Client: A phenylalanine on a strand of the target, prefoldin subunit 2 from Phaffomycetaceae, has several minibinder side chains gathered around it. How does the interface fit together?

The target sequence is: MSQQYTEVLQVKYNQYQSTINEINAKITQLKTDEEEHKIVLETLNKTPNERKCFRMVGGALIEKNVGETIPVLDVKLSNITKTVQSLTQELKKVIEEFENWKKEKHIKIIKQ

The starting binder, 83 residues long, is: DSIPDMFLSGDEDKAERALRRFRRLSLREKEEVVRSLVDYMSELAREAGETFIVIFSKRQNEFIRMLLREMREKGGFRIIFLN

Co-folded model of the target and the binder:
């Protein structure tokens, strides 16, 4: 009984940690993608719209120009930014849930 | 509708079909397609007097690897990797 209760608490503790780590890792990846899109868009905005800009789509090469590419990347950047914001809010909620659960169960943090 | 022409059409569906056809080619035929594409793009860059921008997905396949190798040998391209 006491040993089974402790095991259930450990599983849930590990689940919270795993979820928090996964969300953090995804946010980090998306922030890198966000910065890369910003840098590319800065370059394209300084380039004439008619300049050839070849894009890889679906594993295939497609001939486009800068004017056609900027709107596509702007939408992608906007979606990345929104996703980062959404995941940041979810991370805050999960952390709050974890802290409340630790208080409810009187869990003492053991140095790792 | 040659494989290079399909890639250069600006049509995503044609480009996907071109990639499927490319995968079935012999190595010699694959090299010819890649060289044809890069020669075309390189000639356009020389005529324009400019460096052309090529944006690749970070996910690579055989076609992309062969294309990158040829483009790097020819020079005159600004290659960007982007998800």
């Amino acid at each position: 009984m006491s040993q089974q209760y402790t095991e259930v608490l450990q599983v849930k503790y590990n689940q919270y940690q795993s979820t928090i780590n996964e969300i953090n890792a995804k946010i980090t990846q998306l922030k890198t993608d966000e910065e890369e899109h910003k840098i590319v868009l800065e370059t394209l905005n300084k380039t004439p719209n008619e300049r050839k800009c070849f894009r890889m789509v679906g594993g295939a090469l497609i001939e486009k120009n800068v004017g056609e590419t900027i709107p596509v990347l702007d939408v992608k950047l906007s979606n990345i930014t929104k996703t980062v914001q959404s995941l940041t809010q979810e991370l805050k909620k999960v952390i709050e849930e974890f802290e409340n659960w630790k208080k409810e169960k009187h869990i003492k943090i053991i140095k790792q | 509708d040659s494989i290079p022409d399909m890639f250069l059409s600006g049509d995503e569906d044609k480009a996907e079909r071109a990639l499927r056809r490319f995968r079935r080619l012999s190595l010699r035929e694959k090299e010819e397609v890649v060289r044809s594409l890069v020669d075309y793009m390189s000639e356009l860059a020389r005529e324009a007097g400019e460096t052309f921008i090529v944006i690749f997905s970070k996910r690579q396949n055989e076609f992309i690897r062969m294309l990158l190798r040829e483009m790097r040998e020819k020079g005159g391209f600004r290659i960007i990797f982007l998800n």

Consultant: That residue is target F54. All the structures and binding effects here are computed, and none is measured. The binder's first strand pairs with the target's strand through backbone hydrogen bonds to F54 and M56. Its helices cover target A60, L61 and I62, while its second strand lies against the target helix carrying E36 and V40. Each variant is compared with the parent, meaning the best design so far.

Client: What does I53D do in the binder's first strand?

Consultant: Binder I53 rests against target C53 and shares a backbone hydrogen bond with target F54. The variant is predicted to bind worse. It has no reliable pose, but aspartate is a poor strand former, and its charge is probably costly where a nonpolar side chain was sheltered.

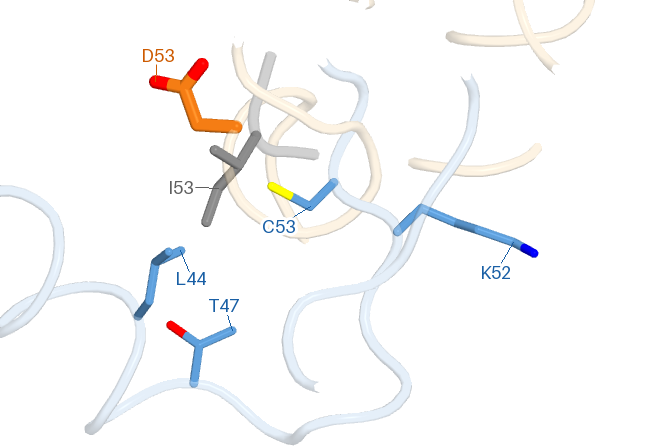
Binder change I53D, overlaid on the parent's pose, with the old side chain gray, the new one orange and target L44, T47, K52 and C53 blue. The close-ups each come from a single predicted structure, whose polar contacts are dashed; the description keeps to bonds found in a majority of the models.

Client: And E12D, in the second helix?

Consultant: Binder E12 lies against target V57 and I62. The modelled interaction gets weaker, and the binder's placement is uncertain. Since the charge is kept, the likely loss is glutamate's extra methylene, which offers reach toward these nonpolar residues and suits a helix better.

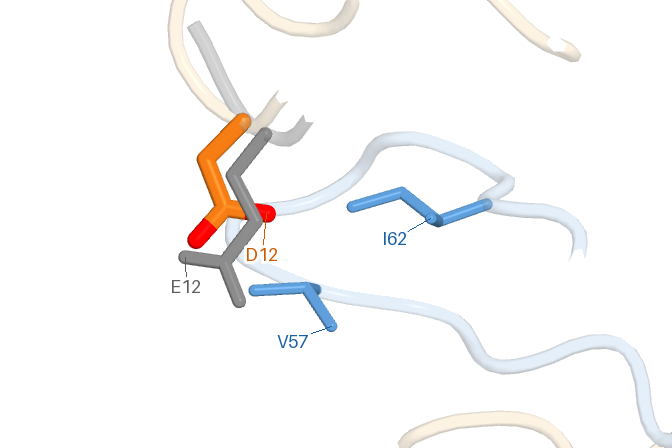
E12D on the parent's pose, beside target V57 and I62.

Client: What about L8F in the first helix?

Consultant: Binder L8 only grazes target F54 and E63. Predicted binding is about the same. The new ring does settle against target F54, but that added contact brings no evident benefit, so leucine stays.

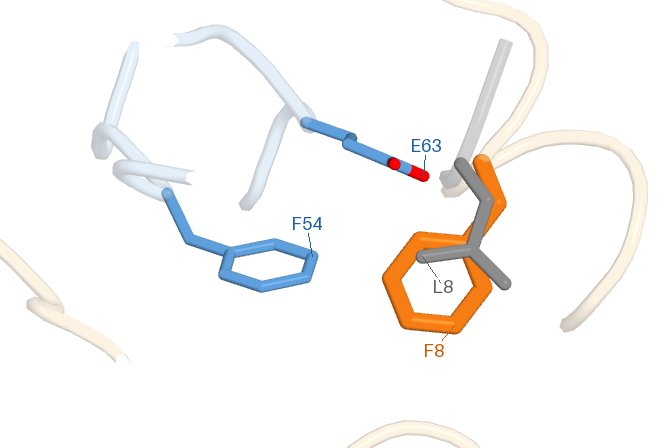
L8F with target F54 and E63.

Client: How does I64Y fare in the fourth helix?

Consultant: Binder I64 contacts target M56. With tyrosine, the modelled interaction is essentially unchanged. The pose is unreliable, though, so I cannot say whether the larger ring keeps that contact.

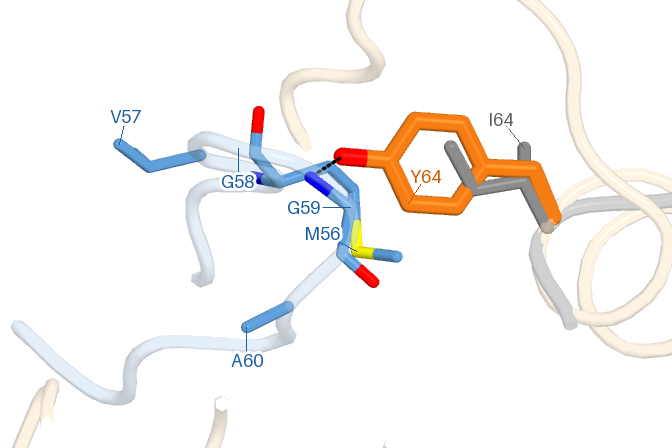
I64Y near target M56, V57, G58, G59 and A60.

Client: Back in the first strand, what happens with I53P?

Consultant: This replaces the isoleucine that touches target C53 and pairs with the backbone of target F54. The variant is predicted to bind worse, with no dependable pose. Proline lacks a backbone amide hydrogen and tends to distort strands. Together with I53D, it suggests that this position needs a nonpolar residue comfortable in a strand.

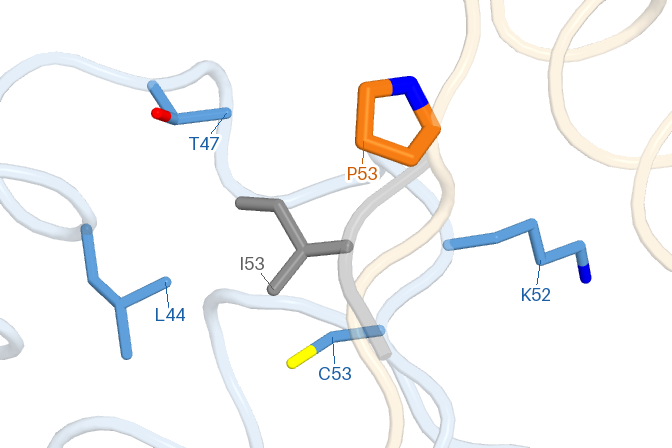
I53P on the parent's pose, with target L44, T47, K52 and C53.

Client: And T51I, in the loop leading into that strand?

Consultant: Binder T51 has only marginal contact with target R51. Predicted binding stays about level. Isoleucine keeps the branched shape and drops the hydroxyl, but the placement is too uncertain to show what it touches.

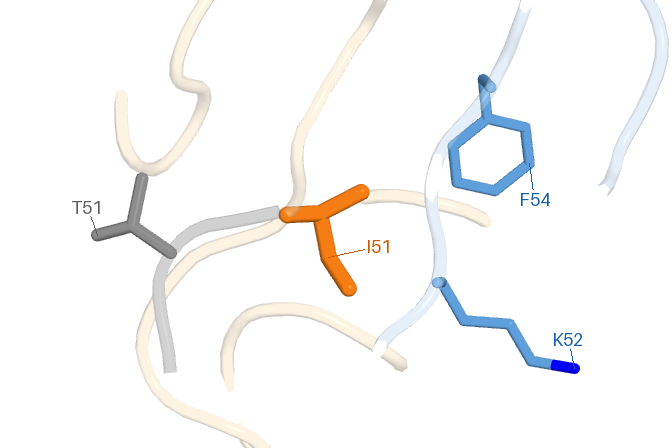
T51I on the parent's pose, near target K52 and F54.

Client: What does L67E do in the fourth helix?

Consultant: Binder L67 meets target L61, leucine against leucine. The modelled interaction gets weaker. No trustworthy pose emerges, although a carboxylate would plausibly be a poor partner for that hydrophobic patch.

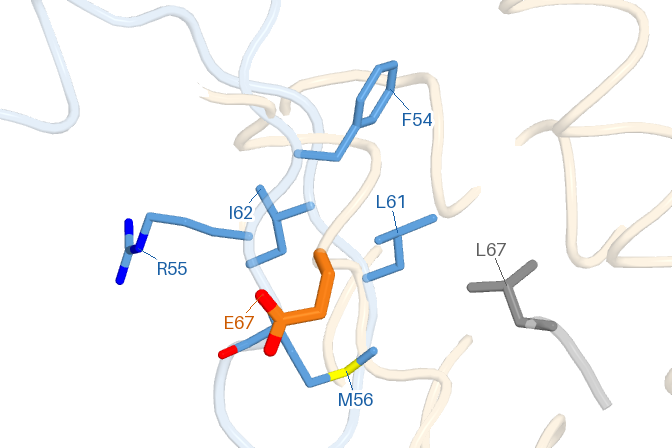
L67E on the parent's pose, with target F54, R55, M56, L61 and I62.

Client: What about Y40E in the third helix?

Consultant: Binder Y40 just brushes target E63. This variant is predicted to bind worse, and its position on the target is unresolved. The glutamate may repel target E63, or losing the ring may disturb the packing around this helix.

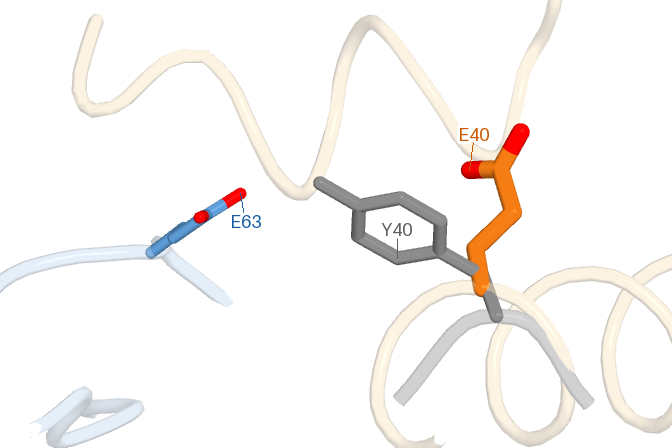
Y40E on the parent's pose, beside target E63.

Client: How about F56A in the first strand?

Consultant: Binder F56 leans on target M56. Predicted binding hardly moves, and alanine still reaches that methionine. Elsewhere, binder L8 and Y40 gain contact with target F54, and binder L44 with target K52. Binder I53 loses its backbone bond to target F54, and binder L82 leaves target V40. These shifts may cancel out. The starting design remains the parent.

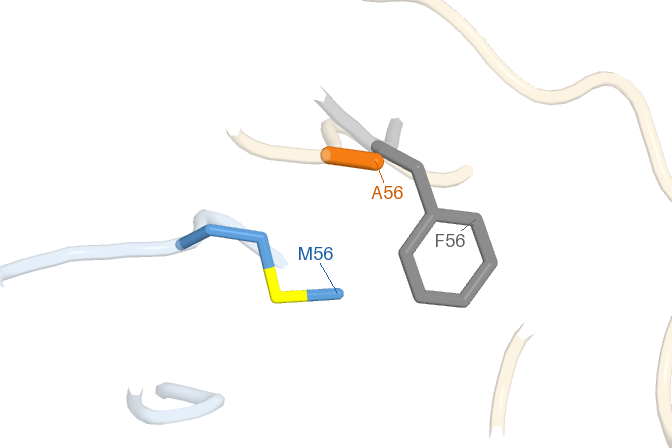
F56A with target M56.

Client: And F52T, at the beginning of the same strand?

Consultant: Binder F52 lies across target R51, K52 and F54. The variant is predicted to bind far better and becomes the parent. Threonine keeps only the F54 contact, but binder Y40 now meets target F54 and E63, and binder L44 meets target K52. Binder E12 and E50 lose their packing against target I62 and R51, respectively. My inference is that a small, strand-friendly residue lets the third helix close onto the target where the ring was in the way.

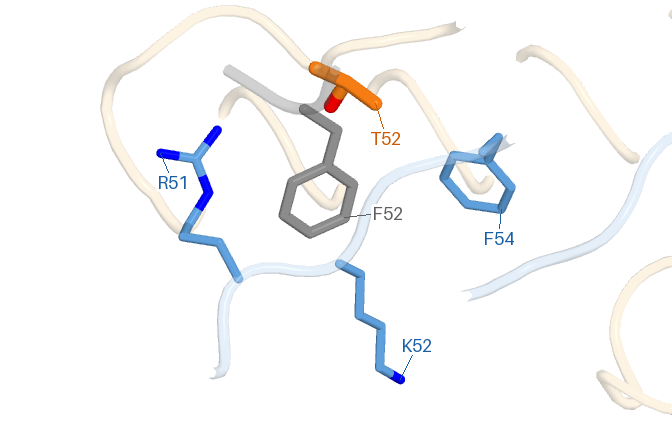
F52T with target R51, K52 and F54.

Client: With F52T carried forward, what does I80F do?

Consultant: Binder I80, in the second strand, sits against target V40. The modelled interaction gets much stronger, so this change is kept too. Phenylalanine covers both target V40 and T43, about a helical turn apart, and its broader face probably suits that stretch of helix. Binder E50 also regains its packing against target R51, while binder R78 gives up a hydrogen bond to target T43.

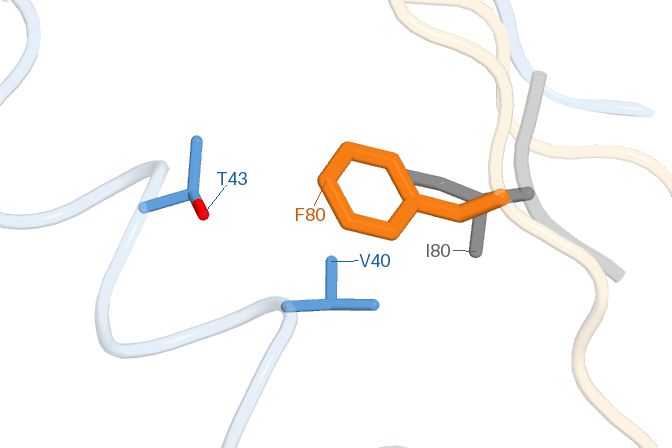
I80F with target V40 and T43.

Client: What happens with M41I in the third helix?

Consultant: Binder M41 touches both target F54 and L61. The variant is predicted to bind worse. Isoleucine holds on to F54 alone, and neighbouring binder Y40 loses its contacts with target F54 and E63, including a hydrogen bond to E63. A shorter, branched side chain seems unable to span the patch as methionine does.

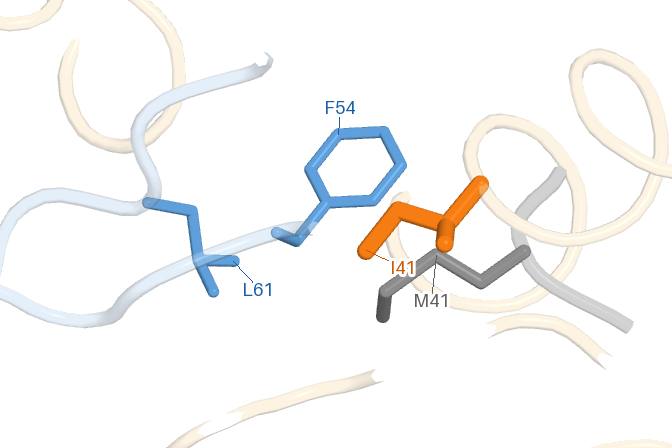
M41I with target F54 and L61.

Client: And M41L at the same position?

Consultant: The parent again has methionine bridging target F54 and L61. With leucine, the modelled interaction gets much weaker. Leucine also reaches only F54, and binder Y40 suffers the same losses. Both variants point to a need for a long, flexible, unbranched chain, though the contacts do not explain why leucine costs more.

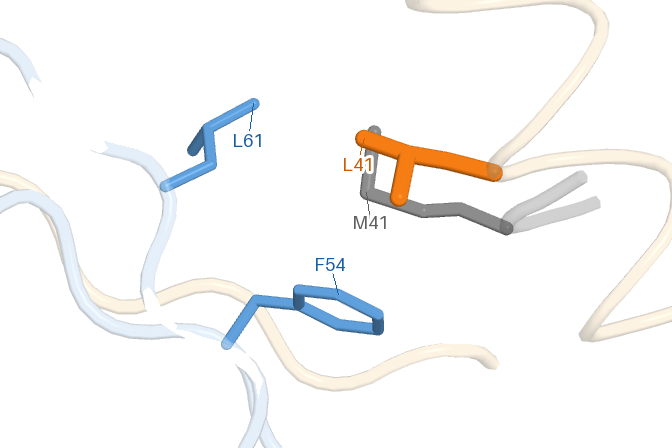
M41L with target F54 and L61.

Client: What about T51P, in the loop before the first strand?

Consultant: Binder T51 makes only glancing contact with target R51. The variant is predicted to bind better and becomes the parent, with F52T and I80F retained. The backbone of binder P51 forms a hydrogen bond to target R51, while binder E50 stops packing against that arginine. Proline may hold the loop in a shape that presents its carbonyl, a constraint that isoleucine would not have supplied in the earlier parent.

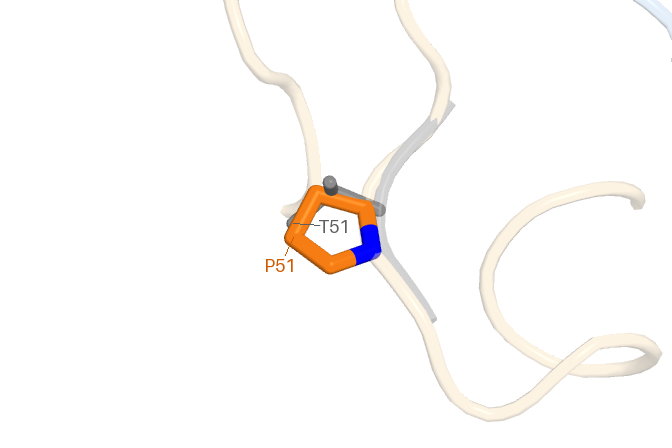
T51P, with no target residue close enough to be drawn.

Client: How does F56V fare in the first strand?

Consultant: Binder F56 still rests on target M56. Predicted binding is about the same. Valine preserves that contact, binder F63 picks up target A60, and binder L82 loses target L73. As with alanine, the ring appears dispensable, but the parent keeps it.

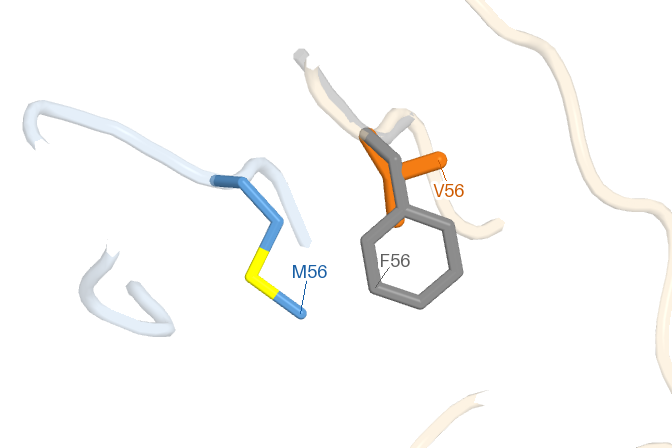
F56V with target M56.

Client: And L82I in the second strand?

Consultant: Binder L82 nestles among target E36, H37, V40 and L73. The modelled interaction keeps roughly the same strength. Isoleucine touches only E36 and H37, and binder L37 loses target L61. The contacts do not explain why these losses are tolerated.

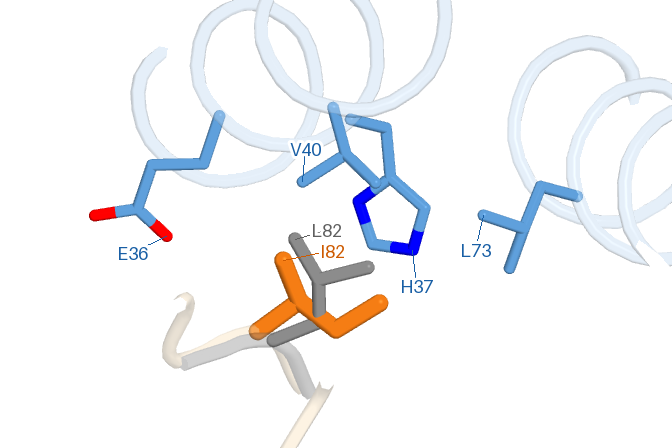
L82I with target E36, H37, V40 and L73.

Client: What does F7Y do in the first helix?

Consultant: Binder F7 covers target A60 and L61. The variant is predicted to bind about as well as the parent. Tyrosine covers the same pair, although binder L37 loses touch with target L61. The shared ring probably does the work, with little contribution from the hydroxyl.

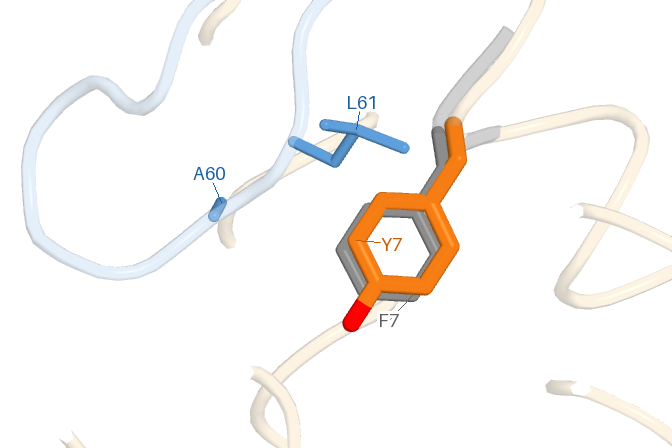
F7Y with target A60 and L61.

Client: What about L37M in the third helix?

Consultant: Binder L37 sits against target L61. Predicted binding is effectively unchanged. Methionine only skims L61, and binder F7 loses contact with it, but binder F56 gains that contact and binder L8 meets target F54. The hydrophobic packing seems to redistribute without a net gain, and leucine stays.

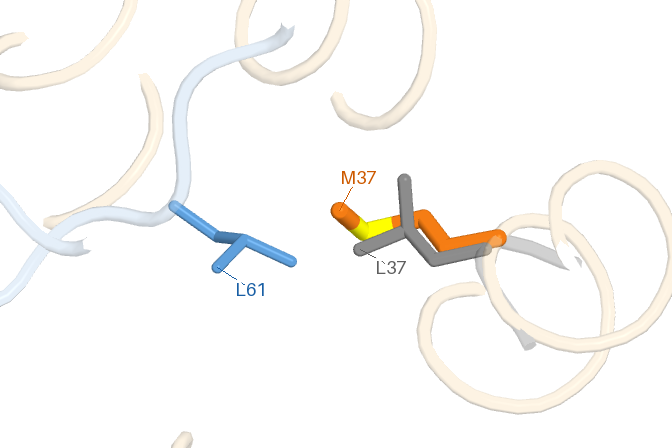
L37M with target L61.

Client: And E50D, in the loop after the third helix?

Consultant: Binder E50 forms a salt bridge with target R51 in the starting design, but scarcely touches it in this parent. The variant is predicted to bind far worse, and it has no reliable pose. So faint a contact does not explain so large an effect. The shorter side chain might alter the loop's shape or hold its charge less favorably near the arginine.

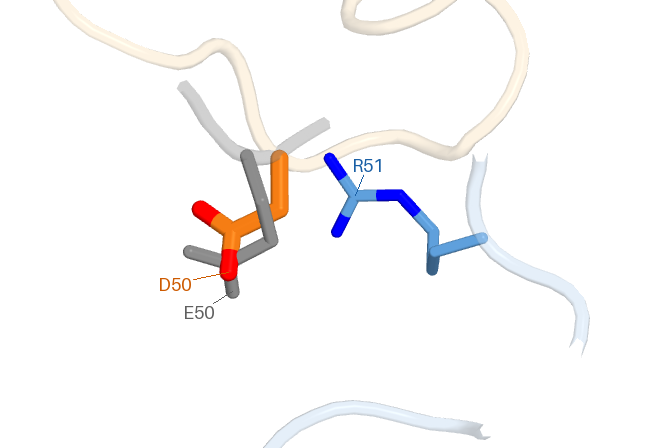
E50D on the parent's pose, beside target R51.

Client: Which design comes out best overall?

Consultant: The one carrying F52T, I80F and T51P. It is predicted to bind far better than the starting design, and its interface is modelled with confidence.

Its sequence is: DSIPDMFLSGDEDKAERALRRFRRLSLREKEEVVRSLVDYMSELAREAGEPTIVIFSKRQNEFIRMLLREMREKGGFRIFFLN

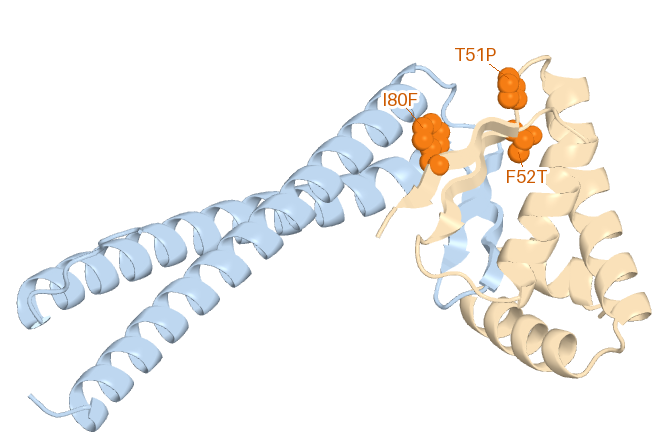
The whole final complex, with the target pale blue, the binder pale orange and the changed side chains P51, T52 and F80 as orange spheres.

Client: So what does this target want from a binder?

Consultant: The predictions favor a binder strand paired with the backbone of target F54 and M56, through binder I53 and I55. They favor a small threonine over phenylalanine at binder position 52, apparently making room for binder Y40 and L44, and a proline in the loop at 51, next to target R51. Methionine at binder position 41 spans target F54 and L61, tyrosine at 40 reaches target F54 and E63, and an aromatic ring at 80 covers target V40 and T43. Binder positions 7, 8, 37, 56 and 82 tolerate the largely nonpolar alternatives tried.

The predictions disfavor aspartate or proline at binder position 53, glutamate at 40 or 67, and branched replacements for methionine at 41. They also favor keeping the full length of glutamate at binder positions 12 and 50, where aspartate weakens predicted binding despite carrying the same charge.